Q: What surface does the binder cover on this DUF1573 domain-containing protein from Bacteroides caecimuris?

Target: MLQLVVSFSLYDFGIISSNKEVTCNFSFTNNSSNKFIIHNVITTCGCTVPVWNRKPIASNTRDSISVKFKSNYTGVSHKTIIIEGNCKQKIELKIRTSICN

Starting binder, a 94-residue minibinder: GPVRYRRRGALRSRDRLIRGAEVEIIISDDLTVRVVIRARDADDLNEIDLFEIQDMVRDILRRQPRFRDYDLDSMSMRPRGNTLTLEYTLRRRQ

Here is the predicted structure of the unmutated complex.
């Protein structure tokens, strides 16, 4: 049974310039009777930086995590963000970006 | 052995200096970097520009012959009270 339900698990930034900082938000709802606390967020690249309110997410409450991305790599980039908290559910989010010079 | 770097005083955020902060950076032979950021106020941790922290780490790596060809790879972020811990793996630059 999933505690957090994400609205969308993939965000496509489309085409961006090298070294341009872009940001997206992933929304989720705590669909359980227990508070959810994010203890750790893992990204597959330091180019991908999560930002969130570090307060517990109450039952039946919606919240979000912002993901900032900036890279000097050229080409198509796929990055994964993994959210870990006070339950065994791990939430996997992905971003896709096409980077051109 | 590990390379340690410590800075006390002010950290840059996007639009202000955060005073009374401390950053410790530990670069280990197992190709990991641990960054521990302590602030006087937990709210200041939310304002830290992590890309600026990463630029600081990259500068330190460039000054170390054995890490000069490596860049930051995966990252984990673990906030606890007034402390934010970042852990990176290093990967050889292509």
């Amino acid at each position: 049974m999933l505690q957090l339900v994400v609205s969308f698990s993939l965000y496509d930034f489309g085409i961006i310039s090298s070294n341009k900082e872009v940001t997206c938000n992933f929304s989720f709802t705590n669909n359980s009777s227990n508070k959810f606390i994010i203890h750790n967020v893992i990204t597959t690249c330091g180019c991908t930086v999560p930002v969130w309110n570090r307060k517990p997410i109450a039952s039946n409450t919606r919240d979000s995590i912002s993901v900032k991305f900036k890279s000097n790599y050229t080409g198509v980039s796929h990055k994964t963000i993994i959210i870990e908290g006070n339950c065994k559910q791990k939430i996997e989010l992905k971003i896709r970006t096409s980077i051109c010079n | 052995g590990p390379v340690r770097y410590r800075r006390r005083g002010a950290l840059r955020s996007r639009d202000r200096l955060i005073r009374g902060a401390e950053v410790e950076i530990i670069i280990s032979d197992d190709l990991t970097v641990r960054v521990v950021i302590r602030a006087r106020d937990a709210d200041d941790l939310n304002e830290i520009d992590l890309f600026e922290i990463q630029d600081m780490v990259r500068d330190i790596l460039r000054r170390q012959p054995r890490f000069r060809d490596y860049d930051l790879d995966s990252m984990s972020m673990r906030p606890r009270g007034n402390t934010l811990t970042l852990e990176y793996t290093l990967r050889r630059r292509q």

A: It covers a stretch of strands and loops. The binder's fourth strand pairs with the target's backbone at Val41, Thr43 and Gly46, while two helices reach target residues including Val49, Lys68 and Arg54. All structures and binding outcomes here are computed, not measured.

Q: Binder Gln54, in the second helix, rests against target Gly46 and hydrogen-bonds to its backbone. How does Gln54 to Asn change affinity?

A: It probably lowers it, so the starting design remains the incumbent. Asn keeps the hydrogen bond but loses the packing, perhaps because it is shorter.

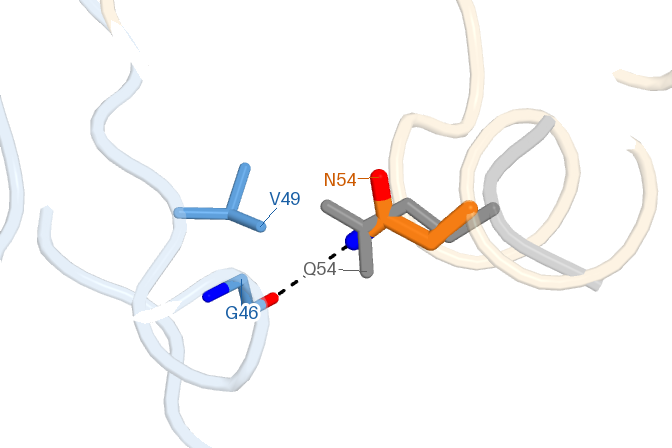
Gln54 to Asn near target Gly46 and Val49, with the old side chain gray, the new one orange and target residues blue. In every panel, a dashed line is a polar contact in that particular model; the text goes by what most predictions agree on, which may be fewer bonds.

Q: Binder Met77, in the fourth strand, pairs with target Val41 and packs against Pro50 and Trp52. Would Met77 to Val hurt the grip?

A: No, it is predicted to improve it, and this becomes the incumbent. Val keeps those contacts, and binder Met75 now meets target Gly46. Val's preference for strands may steady the pairing.

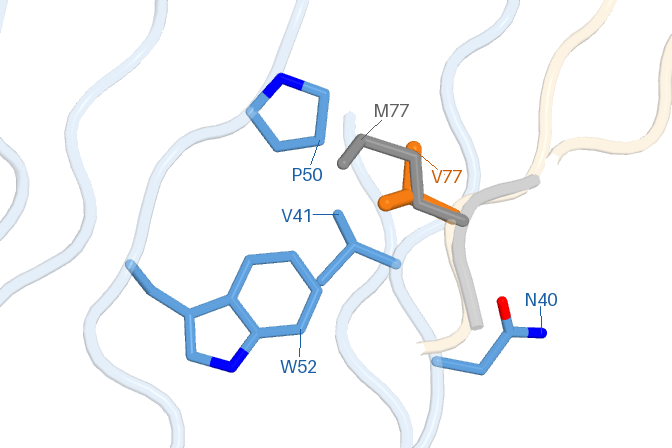
Met77 to Val beside target Val41, Pro50 and Trp52.

Q: Binder Pro79 lies against target Trp52 and Arg54, and Gly81, in a loop, grazes that arginine. Do Pro79 to Val and Gly81 to Ser together weaken or strengthen the grip?

A: They weaken it sharply in the model and are dropped. Val79 misses Trp52, Ser81 still only grazes Arg54, and binder Ala42 and Ser74 lose contacts. Either swap could be responsible.

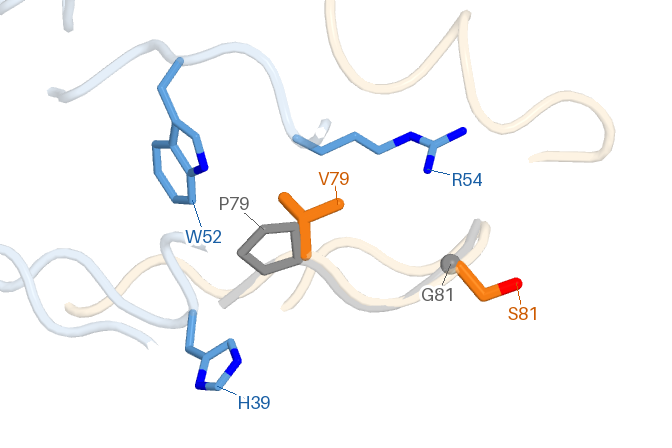
Pro79 to Val and Gly81 to Ser near target Trp52 and Arg54.

Q: In the incumbent, binder loop residue Arg14 forms a salt bridge with target Glu21. Would Arg14 to His leave binding unaffected?

A: Yes, predicted binding is essentially unaffected, and the incumbent stays. His makes no lasting contact, suggesting that the bridge contributes little.

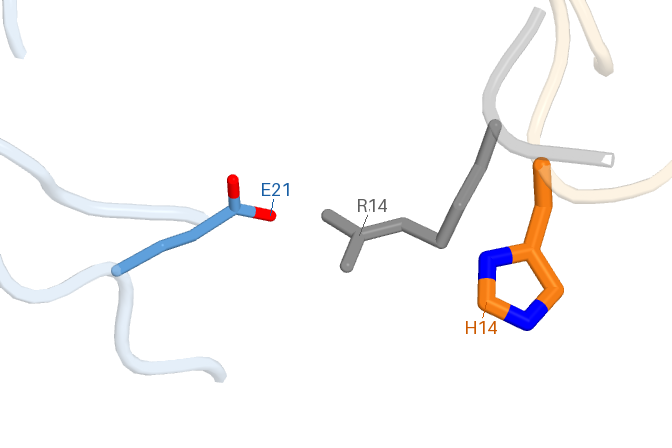
Arg14 to His near target Glu21.

Q: Binder Gln54 and Asp73 both hydrogen-bond to target Gly46, the latter through its backbone. How does Gln54 to Asn with Asp73 to Gly change affinity?

A: It probably raises it, and both swaps join the incumbent. Both hydrogen bonds persist, and binder Asn46 now packs against target Arg54. Since Asn54 alone did worse earlier, Gly73 may be helping the strand fit, but it is never tried alone.

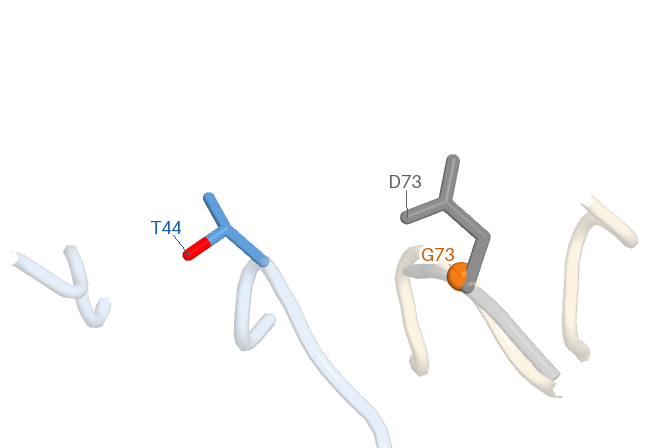
Asp73 to Gly near target Thr44.

Q: Binder Val77 bonds to target Asn40 and Val41 through its backbone and sits against Pro50 and Trp52. Would Val77 to His hurt the grip?

A: Yes, predicted binding falls steeply, and Val stays. The model cannot place this variant with confidence. A polar ring may fit poorly where nonpolar Met and Val both work.

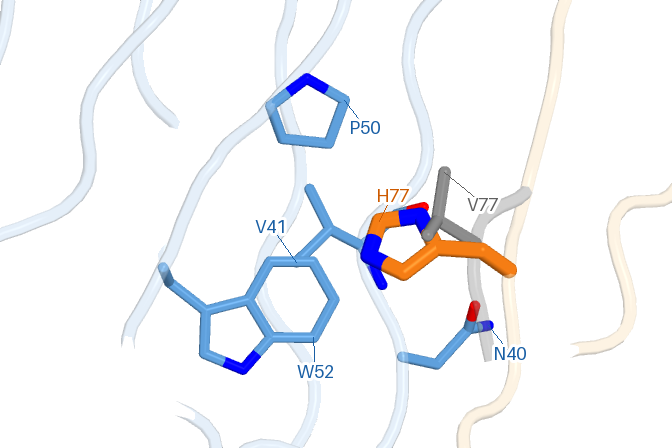
Val77 to His, overlaid on the earlier design's pose, beside target Val41, Pro50 and Trp52.

Q: Binder Asn54 hydrogen-bonds to the backbone of target Gly46. Does Asn54 to Val weaken or strengthen the grip?

A: It weakens the predicted grip, so Asn stays. Val only brushes target Gly46 and Val49, and its side chain cannot hydrogen-bond, which likely explains the loss.

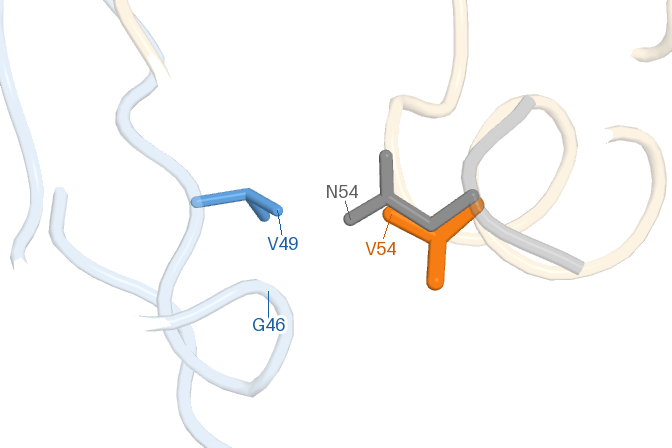
Asn54 to Val near target Gly46 and Val49.

Q: Binder Phe51, in the second helix, nestles among target Glu21, Cys47, Val49, Lys68, Phe69 and Lys70, while Pro79 meets Trp52 and Arg54. Would Phe51 to Leu with Pro79 to Leu leave binding unaffected?

A: No, computed binding drops heavily, and neither is kept. Leu79 retains its neighbors, but Leu51 loses target Cys47, Phe69 and Lys70. An underfilled pocket is a plausible cause, though the swaps are not separated.

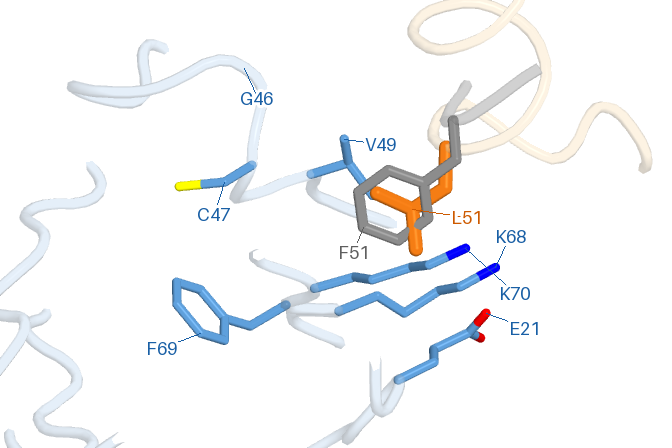
Phe51 to Leu among target Glu21, Cys47, Val49, Lys68, Phe69 and Lys70.

Q: Binder Asn46, in the first helix, leans on target Arg54, and Gly73 pairs with target Gly46. How does Asn46 to Thr with Gly73 to Phe change affinity?

A: It probably lowers it, and the incumbent stands. Thr still meets the arginine, while Phe73's backbone bond shifts to target Cys45. The bulky ring may disturb the pairing, though Thr could share the blame.

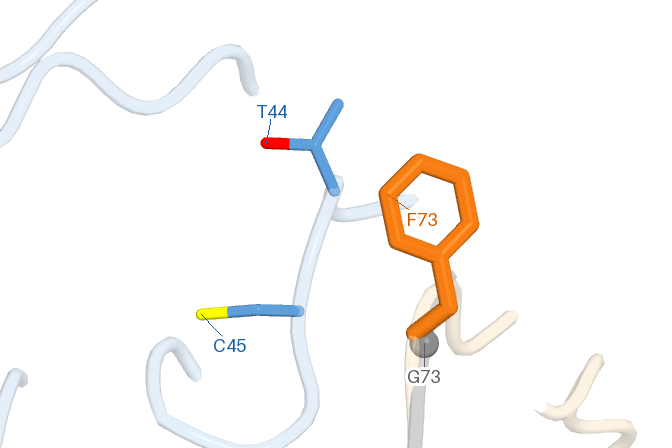
Gly73 to Phe near target Thr44 and Cys45.

Q: Binder Ala42, also in the first helix, just reaches target Arg54. Would Ala42 to Glu hurt the grip?

A: No, predicted binding holds steady, and Ala stays. Glu packs against the arginine without forming a salt bridge, which may be why the opposite charge brings no gain.

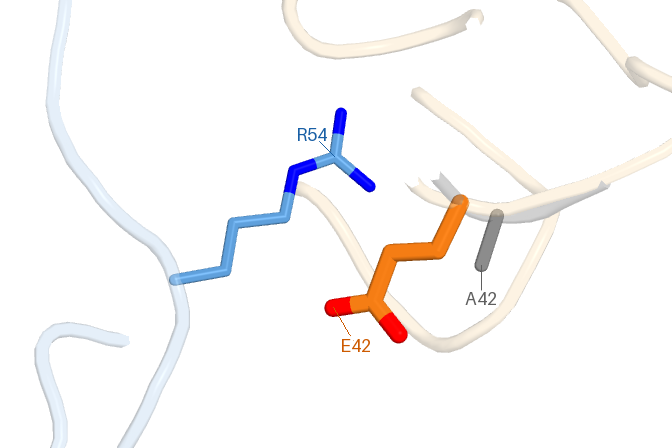
Ala42 to Glu near target Arg54.

Q: Binder Phe51 occupies the pocket around target Cys47, Val49 and Phe69. Does Phe51 to Tyr weaken or strengthen the grip?

A: It weakens it greatly in the model, so Phe stays. Tyr adds hydrogen bonds to the target backbone at Cys47, Lys68, Phe69 and Lys70, but stops packing against Phe69. Those bonds may not repay the cost of burying a hydroxyl.

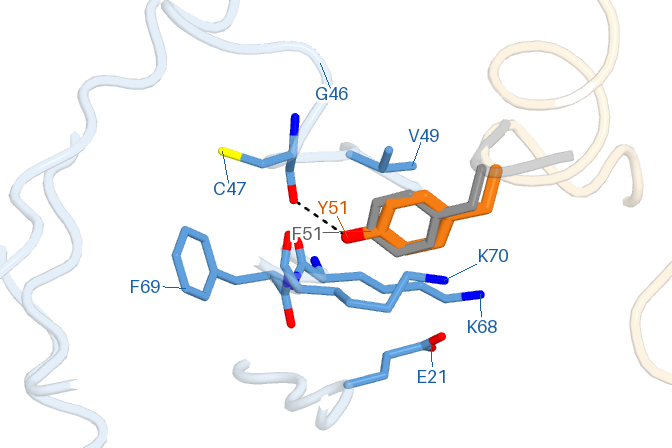
Phe51 to Tyr among target Cys47, Val49, Lys68, Phe69 and Lys70.

Q: Binder Leu45 skims target Arg54, and Phe51 fills its pocket. Would Leu45 to Val with Phe51 to Met leave binding unaffected?

A: No, binding is expected to plunge, and both are discarded. No reliable bound arrangement emerges. Losing the aromatic ring is a likely cause, but Val45 may contribute.

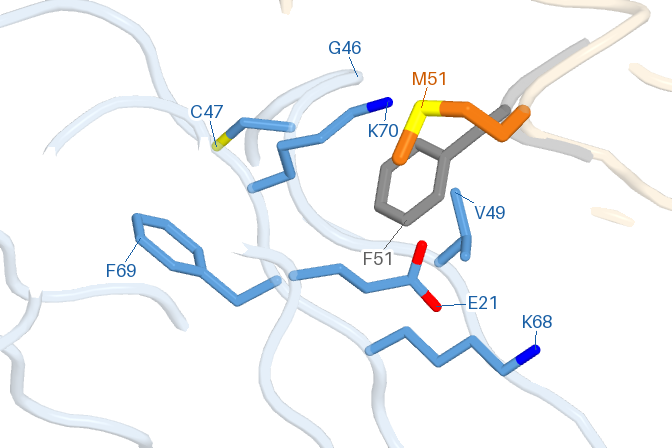
Phe51 to Met, overlaid on the earlier design's pose, among target Cys47, Val49 and Phe69.

Q: Binder Ala10, in the first strand, has no lasting target contact, while Met75 pairs with target Thr43 and packs against Val49. How does Ala10 to Pro with Met75 to Val change affinity?

A: It probably lowers it, so neither is kept. Val75 keeps the backbone bond but loses target Val49, and Pro10 makes no steady contact. Shorter reach could matter, as could proline disrupting its own strand.

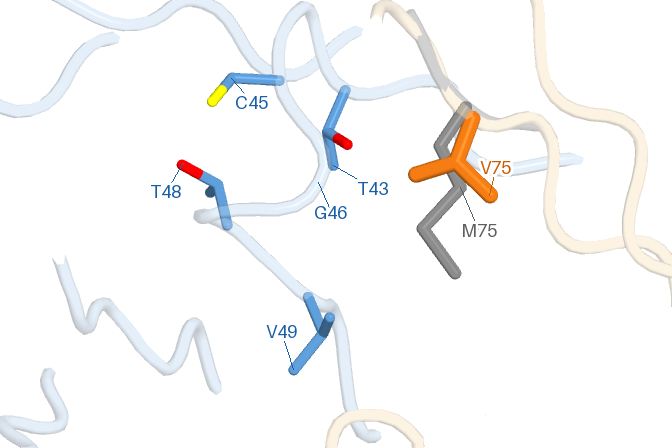
Met75 to Val near target Thr43 and Val49.

Q: Binder Asn54 bonds to target Gly46, which Leu72 lightly touches. Would Asn54 to Val with Leu72 to Ser hurt the grip?

A: Yes, predicted binding weakens, and the incumbent stands. Ser72 gains a hydrogen bond to target Gly46, but binder positions 54 and 73 lose theirs. Ser apparently fails to rescue Val54, which also did worse alone.

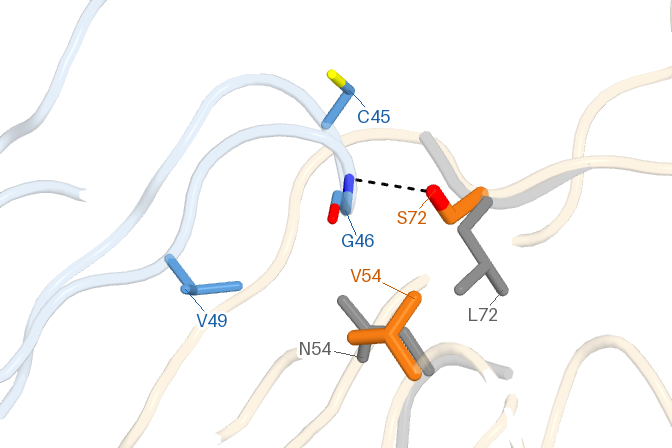
Asn54 to Val and Leu72 to Ser near target Cys45, Gly46 and Val49.

Q: Binder Ser13, in a loop, has no steady target contact. Does Ser13 to Gly weaken or strengthen the grip?

A: It strengthens the predicted grip and joins the incumbent. Gly makes no lasting contact either, but neighboring Arg14 leaves target Lys68 and settles against target Val51. A more flexible loop may let it escape that like charge.

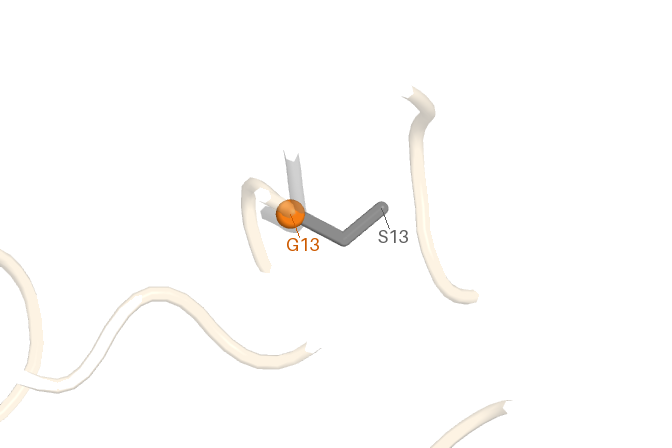
Ser13 to Gly, with no target residue close enough to draw.

Q: Binder Ser74 rests on target Thr44, and Pro79 on Trp52 and Arg54. Would Ser74 to Ile with Pro79 to Tyr leave binding unaffected?

A: Yes, the prediction is essentially unchanged, so the incumbent stays. Tyr keeps proline's neighbors, while Ile only brushes target Ile42, Thr43 and Thr44. Both may be tolerated, or their effects may cancel.

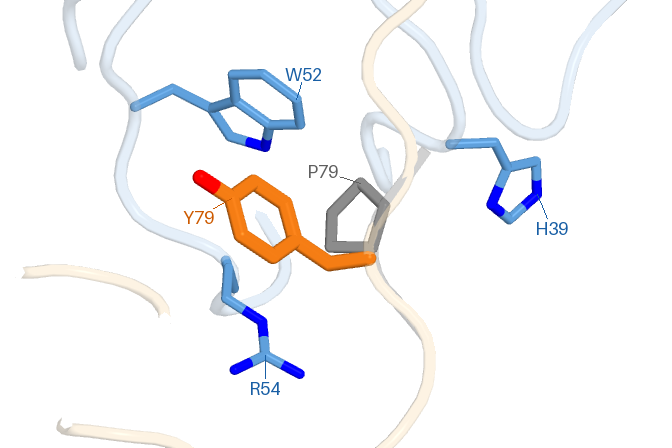
Pro79 to Tyr near target Trp52 and Arg54.

Q: Which design comes out best?

A: The one carrying Ser13 to Gly, Gln54 to Asn, Asp73 to Gly and Met77 to Val. It is predicted to bind far better than the start, with a confidently modelled interface.

Its sequence: GPVRYRRRGALRGRDRLIRGAEVEIIISDDLTVRVVIRARDADDLNEIDLFEINDMVRDILRRQPRFRDYDLGSMSVRPRGNTLTLEYTLRRRQ

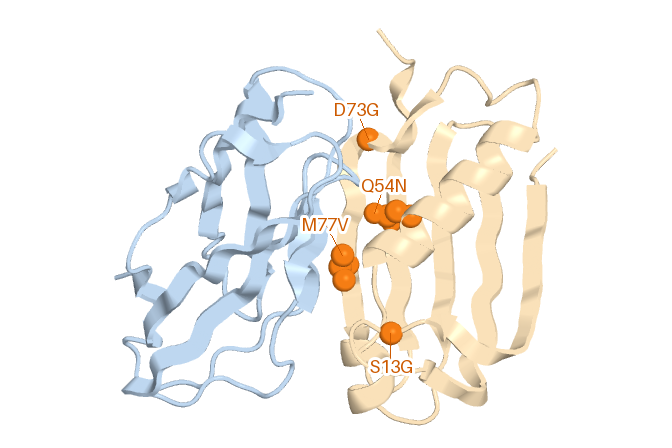
The final complex, with the target pale blue, the binder pale orange and changed side chains as orange spheres.

Q: What does this target want from a binder?

A: The predictions favor a strand whose positions 73, 75 and 77 pair with target Gly46, Thr43 and Val41. They favor compact, nonpolar Val77 against target Pro50 and Trp52, Phe51 in the pocket by target Phe69, and a side chain at binder position 54 that hydrogen-bonds to target Gly46, with Asn doing best alongside Gly73. A flexible Gly13 helps too.

Less certainly, they favor Met75 reaching target Val49 and Pro79, or perhaps Tyr, covering target Trp52. Extra charge pairing at the edges seems to offer little. The swaps to avoid are His at binder position 77, Val at 54 and Tyr at 51, and probably any loss of that aromatic ring.